The site on small ribosomal subunit protein bS20 poses a mixed chemical problem. Its largely helical surface sets nonpolar side chains among small hydroxyl groups, lysines and carboxylates, so a binder has to cover the hydrophobic parts while leaving the polar ones with partners or water. All structures and outcomes here are computed, and none has been tested experimentally.

Target sequence: MSSLSRPMANIQSAKKRSRQANSRNALKSSQRASIRTMIKSVEEAINQKDSSKAKDLFASAQKALDKLANKKVLPKNKVARQKSRLSNSIKKLG

Starting antibody Fv: VH: QVQLVQSGAEVKKPGSSVKVSCKASGGTFSSMAISWVRQAPGQGLEWMGRITASDGTANYAQKFQGRVTITADKSTSTAYMELSSLRSEDTAVYYCARDLHSYSSSSGYLGMDVWGQGTAVTVSS VL: DIQMTQSPSSLSASVGDRVTITCRASQSIGHALSWYQQKPGKAPKLLIYAAFIQYSGVPSRFSGSGSGTDFTLTITSLQPEDFATYYCQQSVDGSVTFGQGTKVEIK

A model of the two together, with the target as the first chain:
Amino acid sequence: MSSLSRPMANIQSAKKRSRQANSRNALKSSQRASIRTMIKSVEEAINQKDSSKAKDLFASAQKALDKLANKKVLPKNKVARQKSRLSNSIKKLG
Amino acid sequence: QVQLVQSGAEVKKPGSSVKVSCKASGGTFSSMAISWVRQAPGQGLEWMGRITASDGTANYAQKFQGRVTITADKSTSTAYMELSSLRSEDTAVYYCARDLHSYSSSSGYLGMDVWGQGTAVTVSS
Amino acid sequence: DIQMTQSPSSLSASVGDRVTITCRASQSIGHALSWYQQKPGKAPKLLIYAAFIQYSGVPSRFSGSGSGTDFTLTITSLQPEDFATYYCQQSVDGSVTFGQGTKVEIK
Repeated sequence: MSSLSRPMANIQSAKKRSRQANSRNALKSSQRASIRTMIKSVEEAINQKDSSKAKDLFASAQKALDKLANKKVLPKNKVARQKSRLSNSIKKLG
Repeated sequence: QVQLVQSGAEVKKPGSSVKVSCKASGGTFSSMAISWVRQAPGQGLEWMGRITASDGTANYAQKFQGRVTITADKSTSTAYMELSSLRSEDTAVYYCARDLHSYSSSSGYLGMDVWGQGTAVTVSS
Repeated sequence: DIQMTQSPSSLSASVGDRVTITCRASQSIGHALSWYQQKPGKAPKLLIYAAFIQYSGVPSRFSGSGSGTDFTLTITSLQPEDFATYYCQQSVDGSVTFGQGTKVEIK
């Protein structure tokens, strides 16, 4: 009664949960990398003063940012600040 | 809105050259990169090369190196693709497209978002 | 050169079906993958870039996923206007390679 080892089923369940968590983290990491690339492309179009390219890329970035916020891959407050920052920068182009 | 308008269809004899134009409107041509992609009848898409309009730097697919010349004229907002020593297998529709590139080290993460209508080139004797 | 292999080469489906198309790179391309739709006699249309980012104006039923060598385009509810040929494309280091295409036909 006083000396119990972890059941074999609990060990196998813990291994399964660890593998699933690692897979989800890799997916989230890949999605964050893709959105960072997209944000950089919007910023570069802004730096080049290419308003048309910046607007086109920002429309795509905004949709992706909102999707990742809804999936809780990114914090909603961070997404809101990013969208506001990029939108304001594009407005200044023209 | 960015639009790309290409020159009209051409019929060419083997051994000759063709020069296709791609005029951009509605954007900042001097910051664009323009890619050329062809498609033979019933076949897939084949990238030929790209020009960066700002500095005139062209990059070519190895298959076309030595036969293709891609240029840009900022004063007319027009890119050109010239293919020499034409053969019957060069019969295809030739497209220009705005290539979305980035100054980041991950320049290969962007695609081609605005396409011209295509130019049919027929090479026959 | 990085070779891009699509699977399947063609498929038949009905309106409302879920369709999955895969693209495999011969070496890792990170997330440097784009998807295009092409209808007969028309220029290709960009759907997805950076593996999962929908281009402006693309319907939400189109989604992309994957990284490294294995990538997927999914259409969650096929519409009549979605019968077309789909191409994947890599552009690592500015070199461009297309997959051979996947034709989606009406069943």

Heavy- and light-chain residues carry the prefixes H: and L: and are numbered sequentially along each chain. Target residues have no prefix. Each design is built on and compared with the reference, the best design up to that point.

What H:D113H + L:I53S produces is much weaker predicted binding. In the reference, L:I53 in CDR-L2 lies against S34, I35, M38, S60 and A64, while H:D113 in CDR-H3 sits near the like-charged D56. The design has no reliable pose. Serine's loss of nonpolar bulk may outweigh any relief from repulsion, but the two effects cannot be separated.

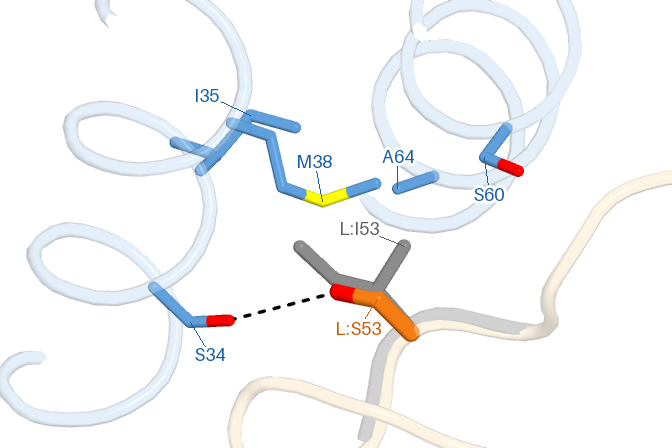
L:I53S beside S34, I35, M38, S60 and A64, with the old side chain gray, the new one orange and target residues blue. Throughout, dashed lines are the polar contacts of just the one model drawn; only those that persist from model to model count as bonds in the text.

H:S104L + H:L110V seems to hurt modelled binding severely. In the reference CDR-H3, H:S104 makes a backbone hydrogen bond with E44 and H:L110 rests on S41. Leucine adds bulk near a carboxylate and valine shortens a packing side chain, but no dependable pose shows which matters.

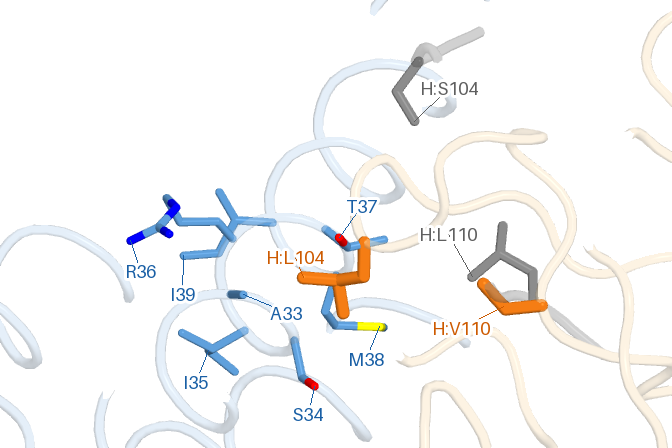
H:S104L + H:L110V overlaid on the reference pose, with target residues A33 through I39.

Due to H:G26K + L:I53V, the predicted interaction is undermined. H:G26 in CDR-H1 only grazes S52, whereas L:I53 is well engaged. Valine is one carbon smaller and may fill that space less well, and lysine adds charge near a lysine-bearing helix. Both explanations are tentative because the pose is uncertain.

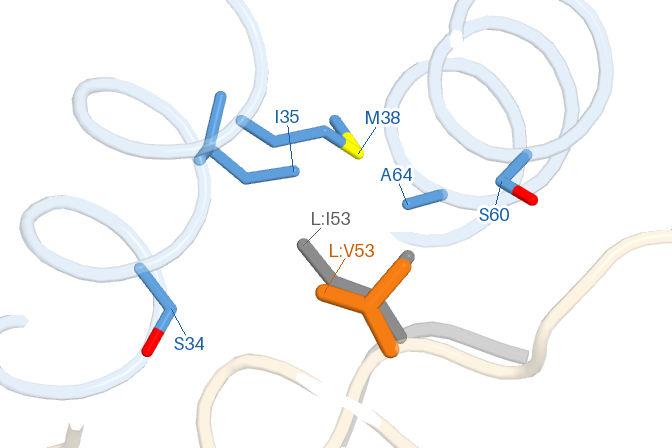
L:I53V with S34, I35, M38, S60 and A64.

With H:L100V + L:I53R, the expected result is far weaker binding. Valine shortens the CDR-H3 side chain that lay on K53 and L57, and arginine brings a long, charged group to the surface around M38. Either could disrupt packing, and the model cannot place this design with confidence.

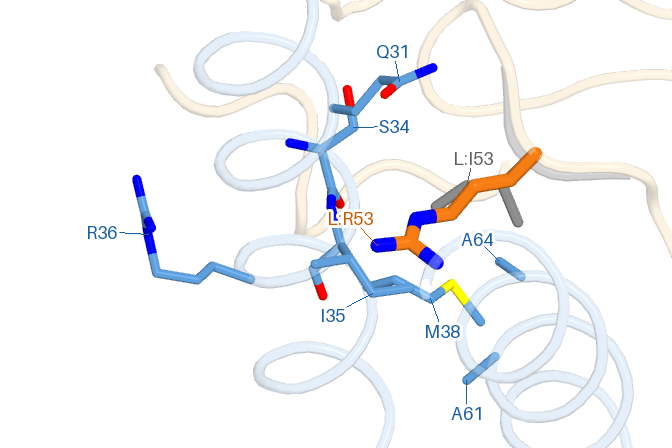
L:I53R overlaid on the reference pose, with Q31, S34, I35, R36, M38, A61 and A64.

H:R98K + H:S104D appears to harm predicted binding greatly. H:R98, at the base of CDR-H3, forms a salt bridge with D56 and leans on K53. Lysine keeps the charge but lacks arginine's broad hydrogen-bonding group, while aspartate could repel E44. No trustworthy pose is available to check either idea.

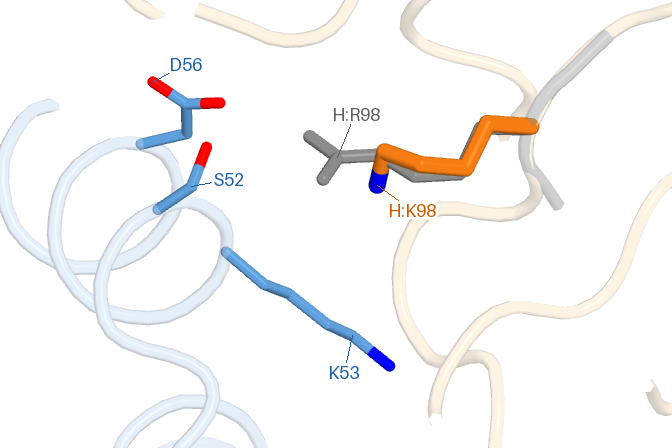
H:R98K overlaid on the reference pose, with S52, K53 and D56.

H:G26S + H:R98L sharply undermines the modelled interaction. The pose is again unresolved. Leucine cannot form the salt bridge with D56, which seems a likelier cause than a small change at the edge by S52, although replacing glycine can also restrict a loop.

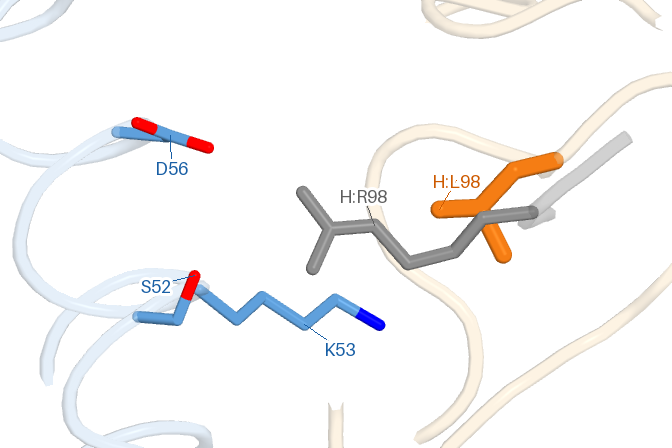
H:R98L with S52, K53 and D56.

H:S31T + H:Y103N produces tighter predicted binding. In CDR-H1, threonine keeps serine's hydrogen bond to D50 and also packs against that residue, plausibly through its extra methyl group. In CDR-H3, asparagine gives up tyrosine's packing and backbone hydrogen bond with E44 and finds no stable partner. Neither mutation is isolated, and both are carried into the new reference.

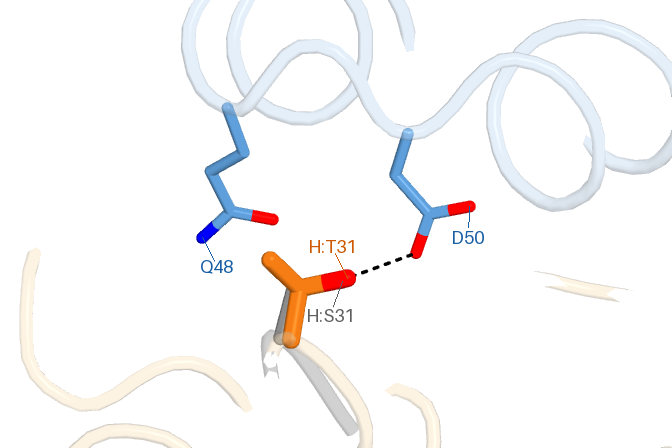
H:S31T with Q48 and D50.

L:H31N + L:Q54E seems to hurt computed binding. In CDR-L1, asparagine keeps the hydrogen bond to T37 but loses histidine's packing on A33, S34 and T37. In CDR-L2, glutamate retains the backbone bond to S60 and trades glutamine's contacts with K63 for salt bridges to K63 and K67. H:S104 also loses its bond to E44. Exposed ion pairs compete with water and may not repay these losses.

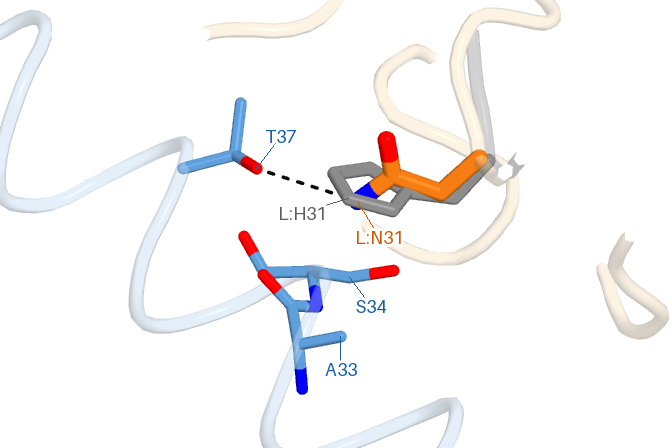
L:H31N with A33, S34 and T37.

Due to H:R98L + L:F52N, the predicted interaction is badly weakened. Leucine removes the charge that pairs with D56, and a small amide replaces the CDR-L2 ring that covered Q31, S34, A64 and L68. No reliable pose emerges, consistent with losing support at two separate places.

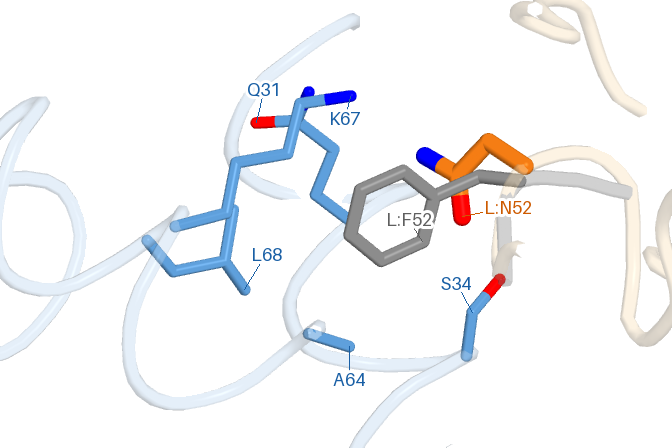
L:F52N overlaid on the reference pose, with Q31, S34, A64, K67 and L68.

What L:F52I + L:I53L yields is much weaker modelled binding. L:I52 still meets Q31 and S34 but no longer reaches A64 or L68. L:L53 keeps S34 and M38 but loses S60 and A64. The hydrogen bonds to S60 from L:Y49 and the L:Q54 backbone also disappear. Both new residues are hydrophobic, so shape appears to matter here as well.

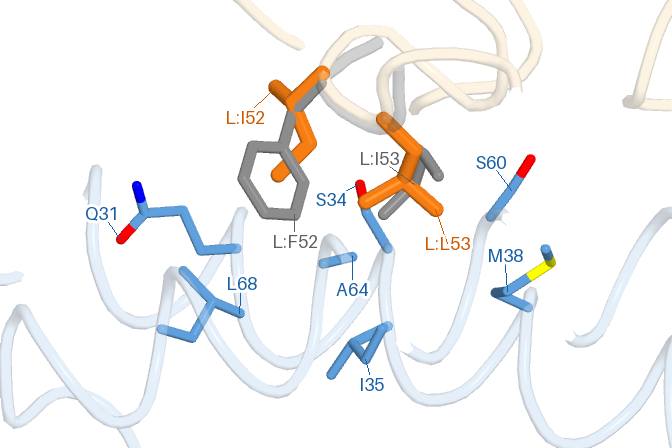
L:F52I + L:I53L with Q31, S34, I35, M38, S60, A64 and L68.

H:S102I + L:A32L seems to help predicted binding greatly. At H:102 in CDR-H3, serine's hydrogen bond to E44 gives way to isoleucine packing on T37. L:L32 in CDR-L1 just brushes T37, where alanine had no lasting contact. H:T31 shifts its packing from D50 to Q48 and gains a backbone bond with K53, while H:L100 leaves L57 and H:S104 loses its bond to E44. Nonpolar cover over T37 may explain the gain, though the credit cannot be divided. Both mutations join the reference.

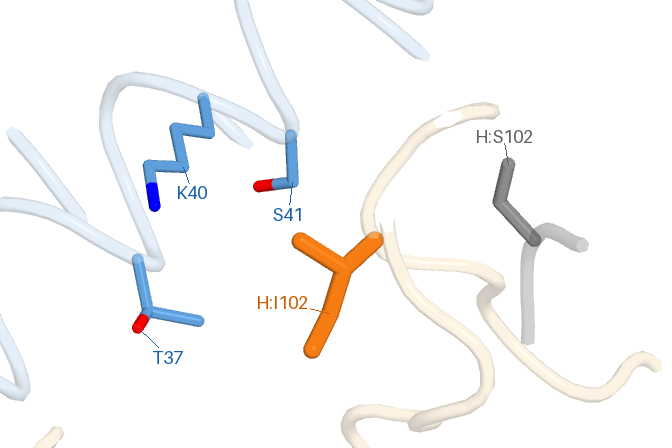
H:S102I with T37, K40 and S41, the previous binder overlaid on the new pose.

With H:I102Q + H:S104L, the computed interaction is undermined. Glutamine still rests on T37, and H:L104 packs on E44 and forms a backbone bond with it, where serine made only slight contact. The contacts do not explain the decline, although a polar amide may suit T37 less well than isoleucine.

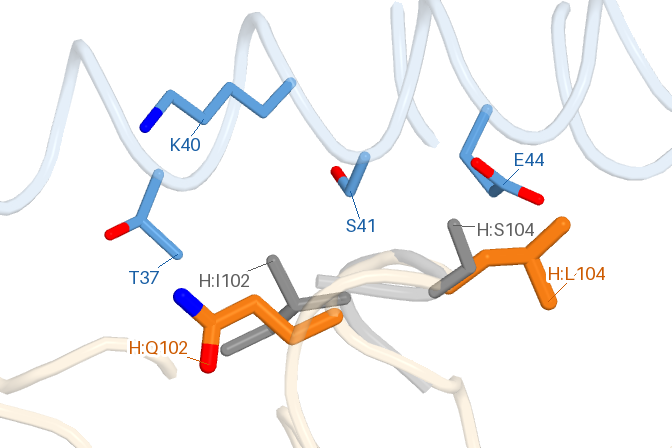
H:I102Q + H:S104L with T37, K40, S41 and E44.

H:I102T + L:I53F produces far weaker predicted binding. The smaller threonine only skims T37 and S41. Phenylalanine keeps S34 and A64 and reaches L68, but leaves M38 and S60. L:F52 picks up L27, while L:H31 stops packing on T37 and L:Y49 loses both L57 and its bond to S60. The larger ring may displace the light chain.

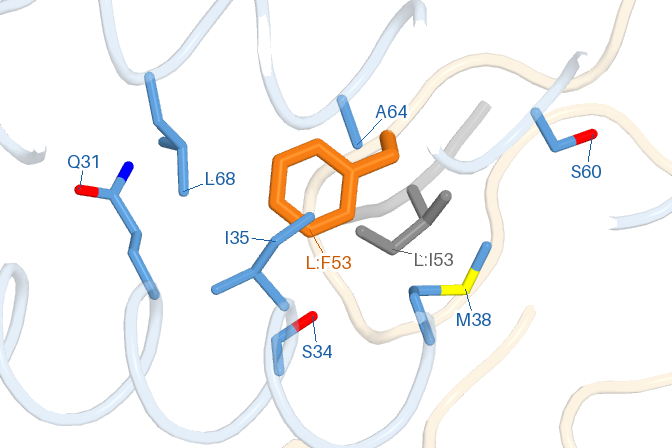
L:I53F with Q31, S34, I35, M38, S60, A64 and L68.

H:I102Y + L:H31N appears very harmful to modelled binding. Tyrosine spreads over T37, K40 and S41. Asparagine hydrogen-bonds to T37 and the A33 backbone but again lacks histidine's packing. Contacts form between H:L100 and L57, H:S104 and E44, and L:A50 and T37. Others break between H:N103 and E44, H:L110 and M38, and L:Y49 and L57. The added contacts seem not to make up for the lost packing.

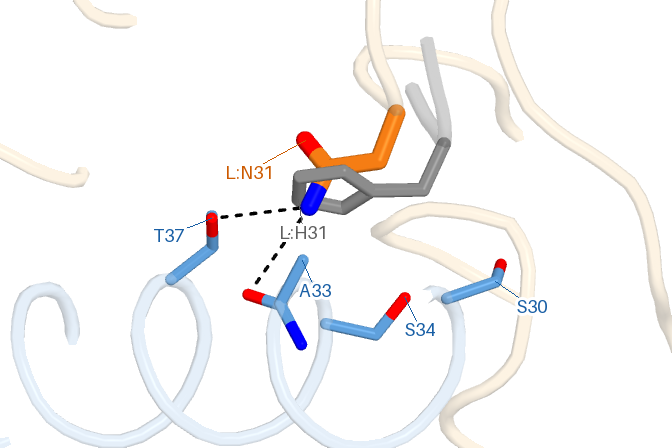
L:H31N with S30, A33, S34 and T37.

Due to H:I102Y + L:Y49F, the predicted interaction is weakened. At framework position L:49, phenylalanine preserves packing on M38, L57 and S60 but lacks the hydroxyl that bonded to S60. H:Y102 again spans T37, K40 and S41. H:L100 regains L57 and H:H101 engages E44 and Q48, but the H:R98 salt bridge to D56 breaks, as does the packing of H:N103 on E44 and H:L110 on M38. Those last two losses occur in both H:Y102 designs, suggesting that the ring shifts CDR-H3.

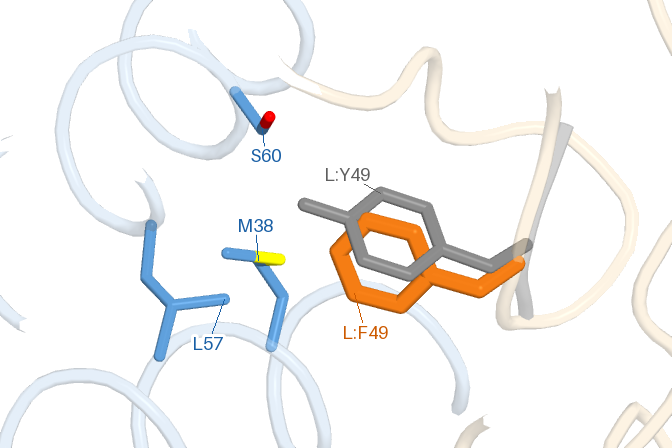
L:Y49F with M38, L57 and S60.

The best design overall carries H:S31T + H:Y103N + H:S102I + L:A32L. It has a confidently modelled interface and is predicted to bind much better than the starting antibody.

Its sequence: VH: QVQLVQSGAEVKKPGSSVKVSCKASGGTFSTMAISWVRQAPGQGLEWMGRITASDGTANYAQKFQGRVTITADKSTSTAYMELSSLRSEDTAVYYCARDLHINSSSSGYLGMDVWGQGTAVTVSS VL: DIQMTQSPSSLSASVGDRVTITCRASQSIGHLLSWYQQKPGKAPKLLIYAAFIQYSGVPSRFSGSGSGTDFTLTITSLQPEDFATYYCQQSVDGSVTFGQGTKVEIK

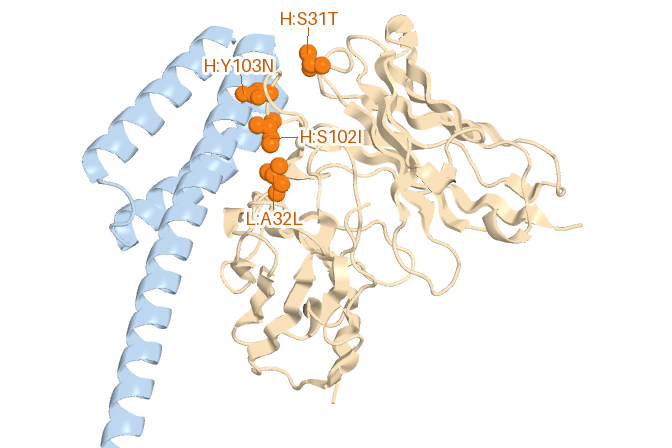
The complete complex, with the target pale blue, the binder pale orange and side chains changed from the start shown as orange spheres.

The predictions favor closely fitted packing bordered by hydrogen bonds, with the caveat that every mutation was tested in a pair. On the light chain, they favor isoleucine at L:53 against S34, M38, S60 and A64, and an aromatic ring at L:52 reaching L68. Tyrosine at L:49 covers M38 and L57 while bonding to S60, and the CDR-L2 backbone adds hydrogen bonds to S34 and S60. Around T37, the preferred arrangement is histidine at L:31, which both packs and hydrogen-bonds, with aliphatic side chains at H:102 and L:32. On the heavy chain, arginine at H:98 suits D56 and threonine at H:31 suits Q48 and D50, while leucines at H:100 and H:110 rest on K53 and M38.

The predictions argue against resizing or reshaping L:I53, shrinking L:F52, replacing H:R98, or placing a polar or aromatic residue at H:102. They also discourage trading existing packing for extra salt bridges or for hydrogen bonds to E44, several of which the best design does without.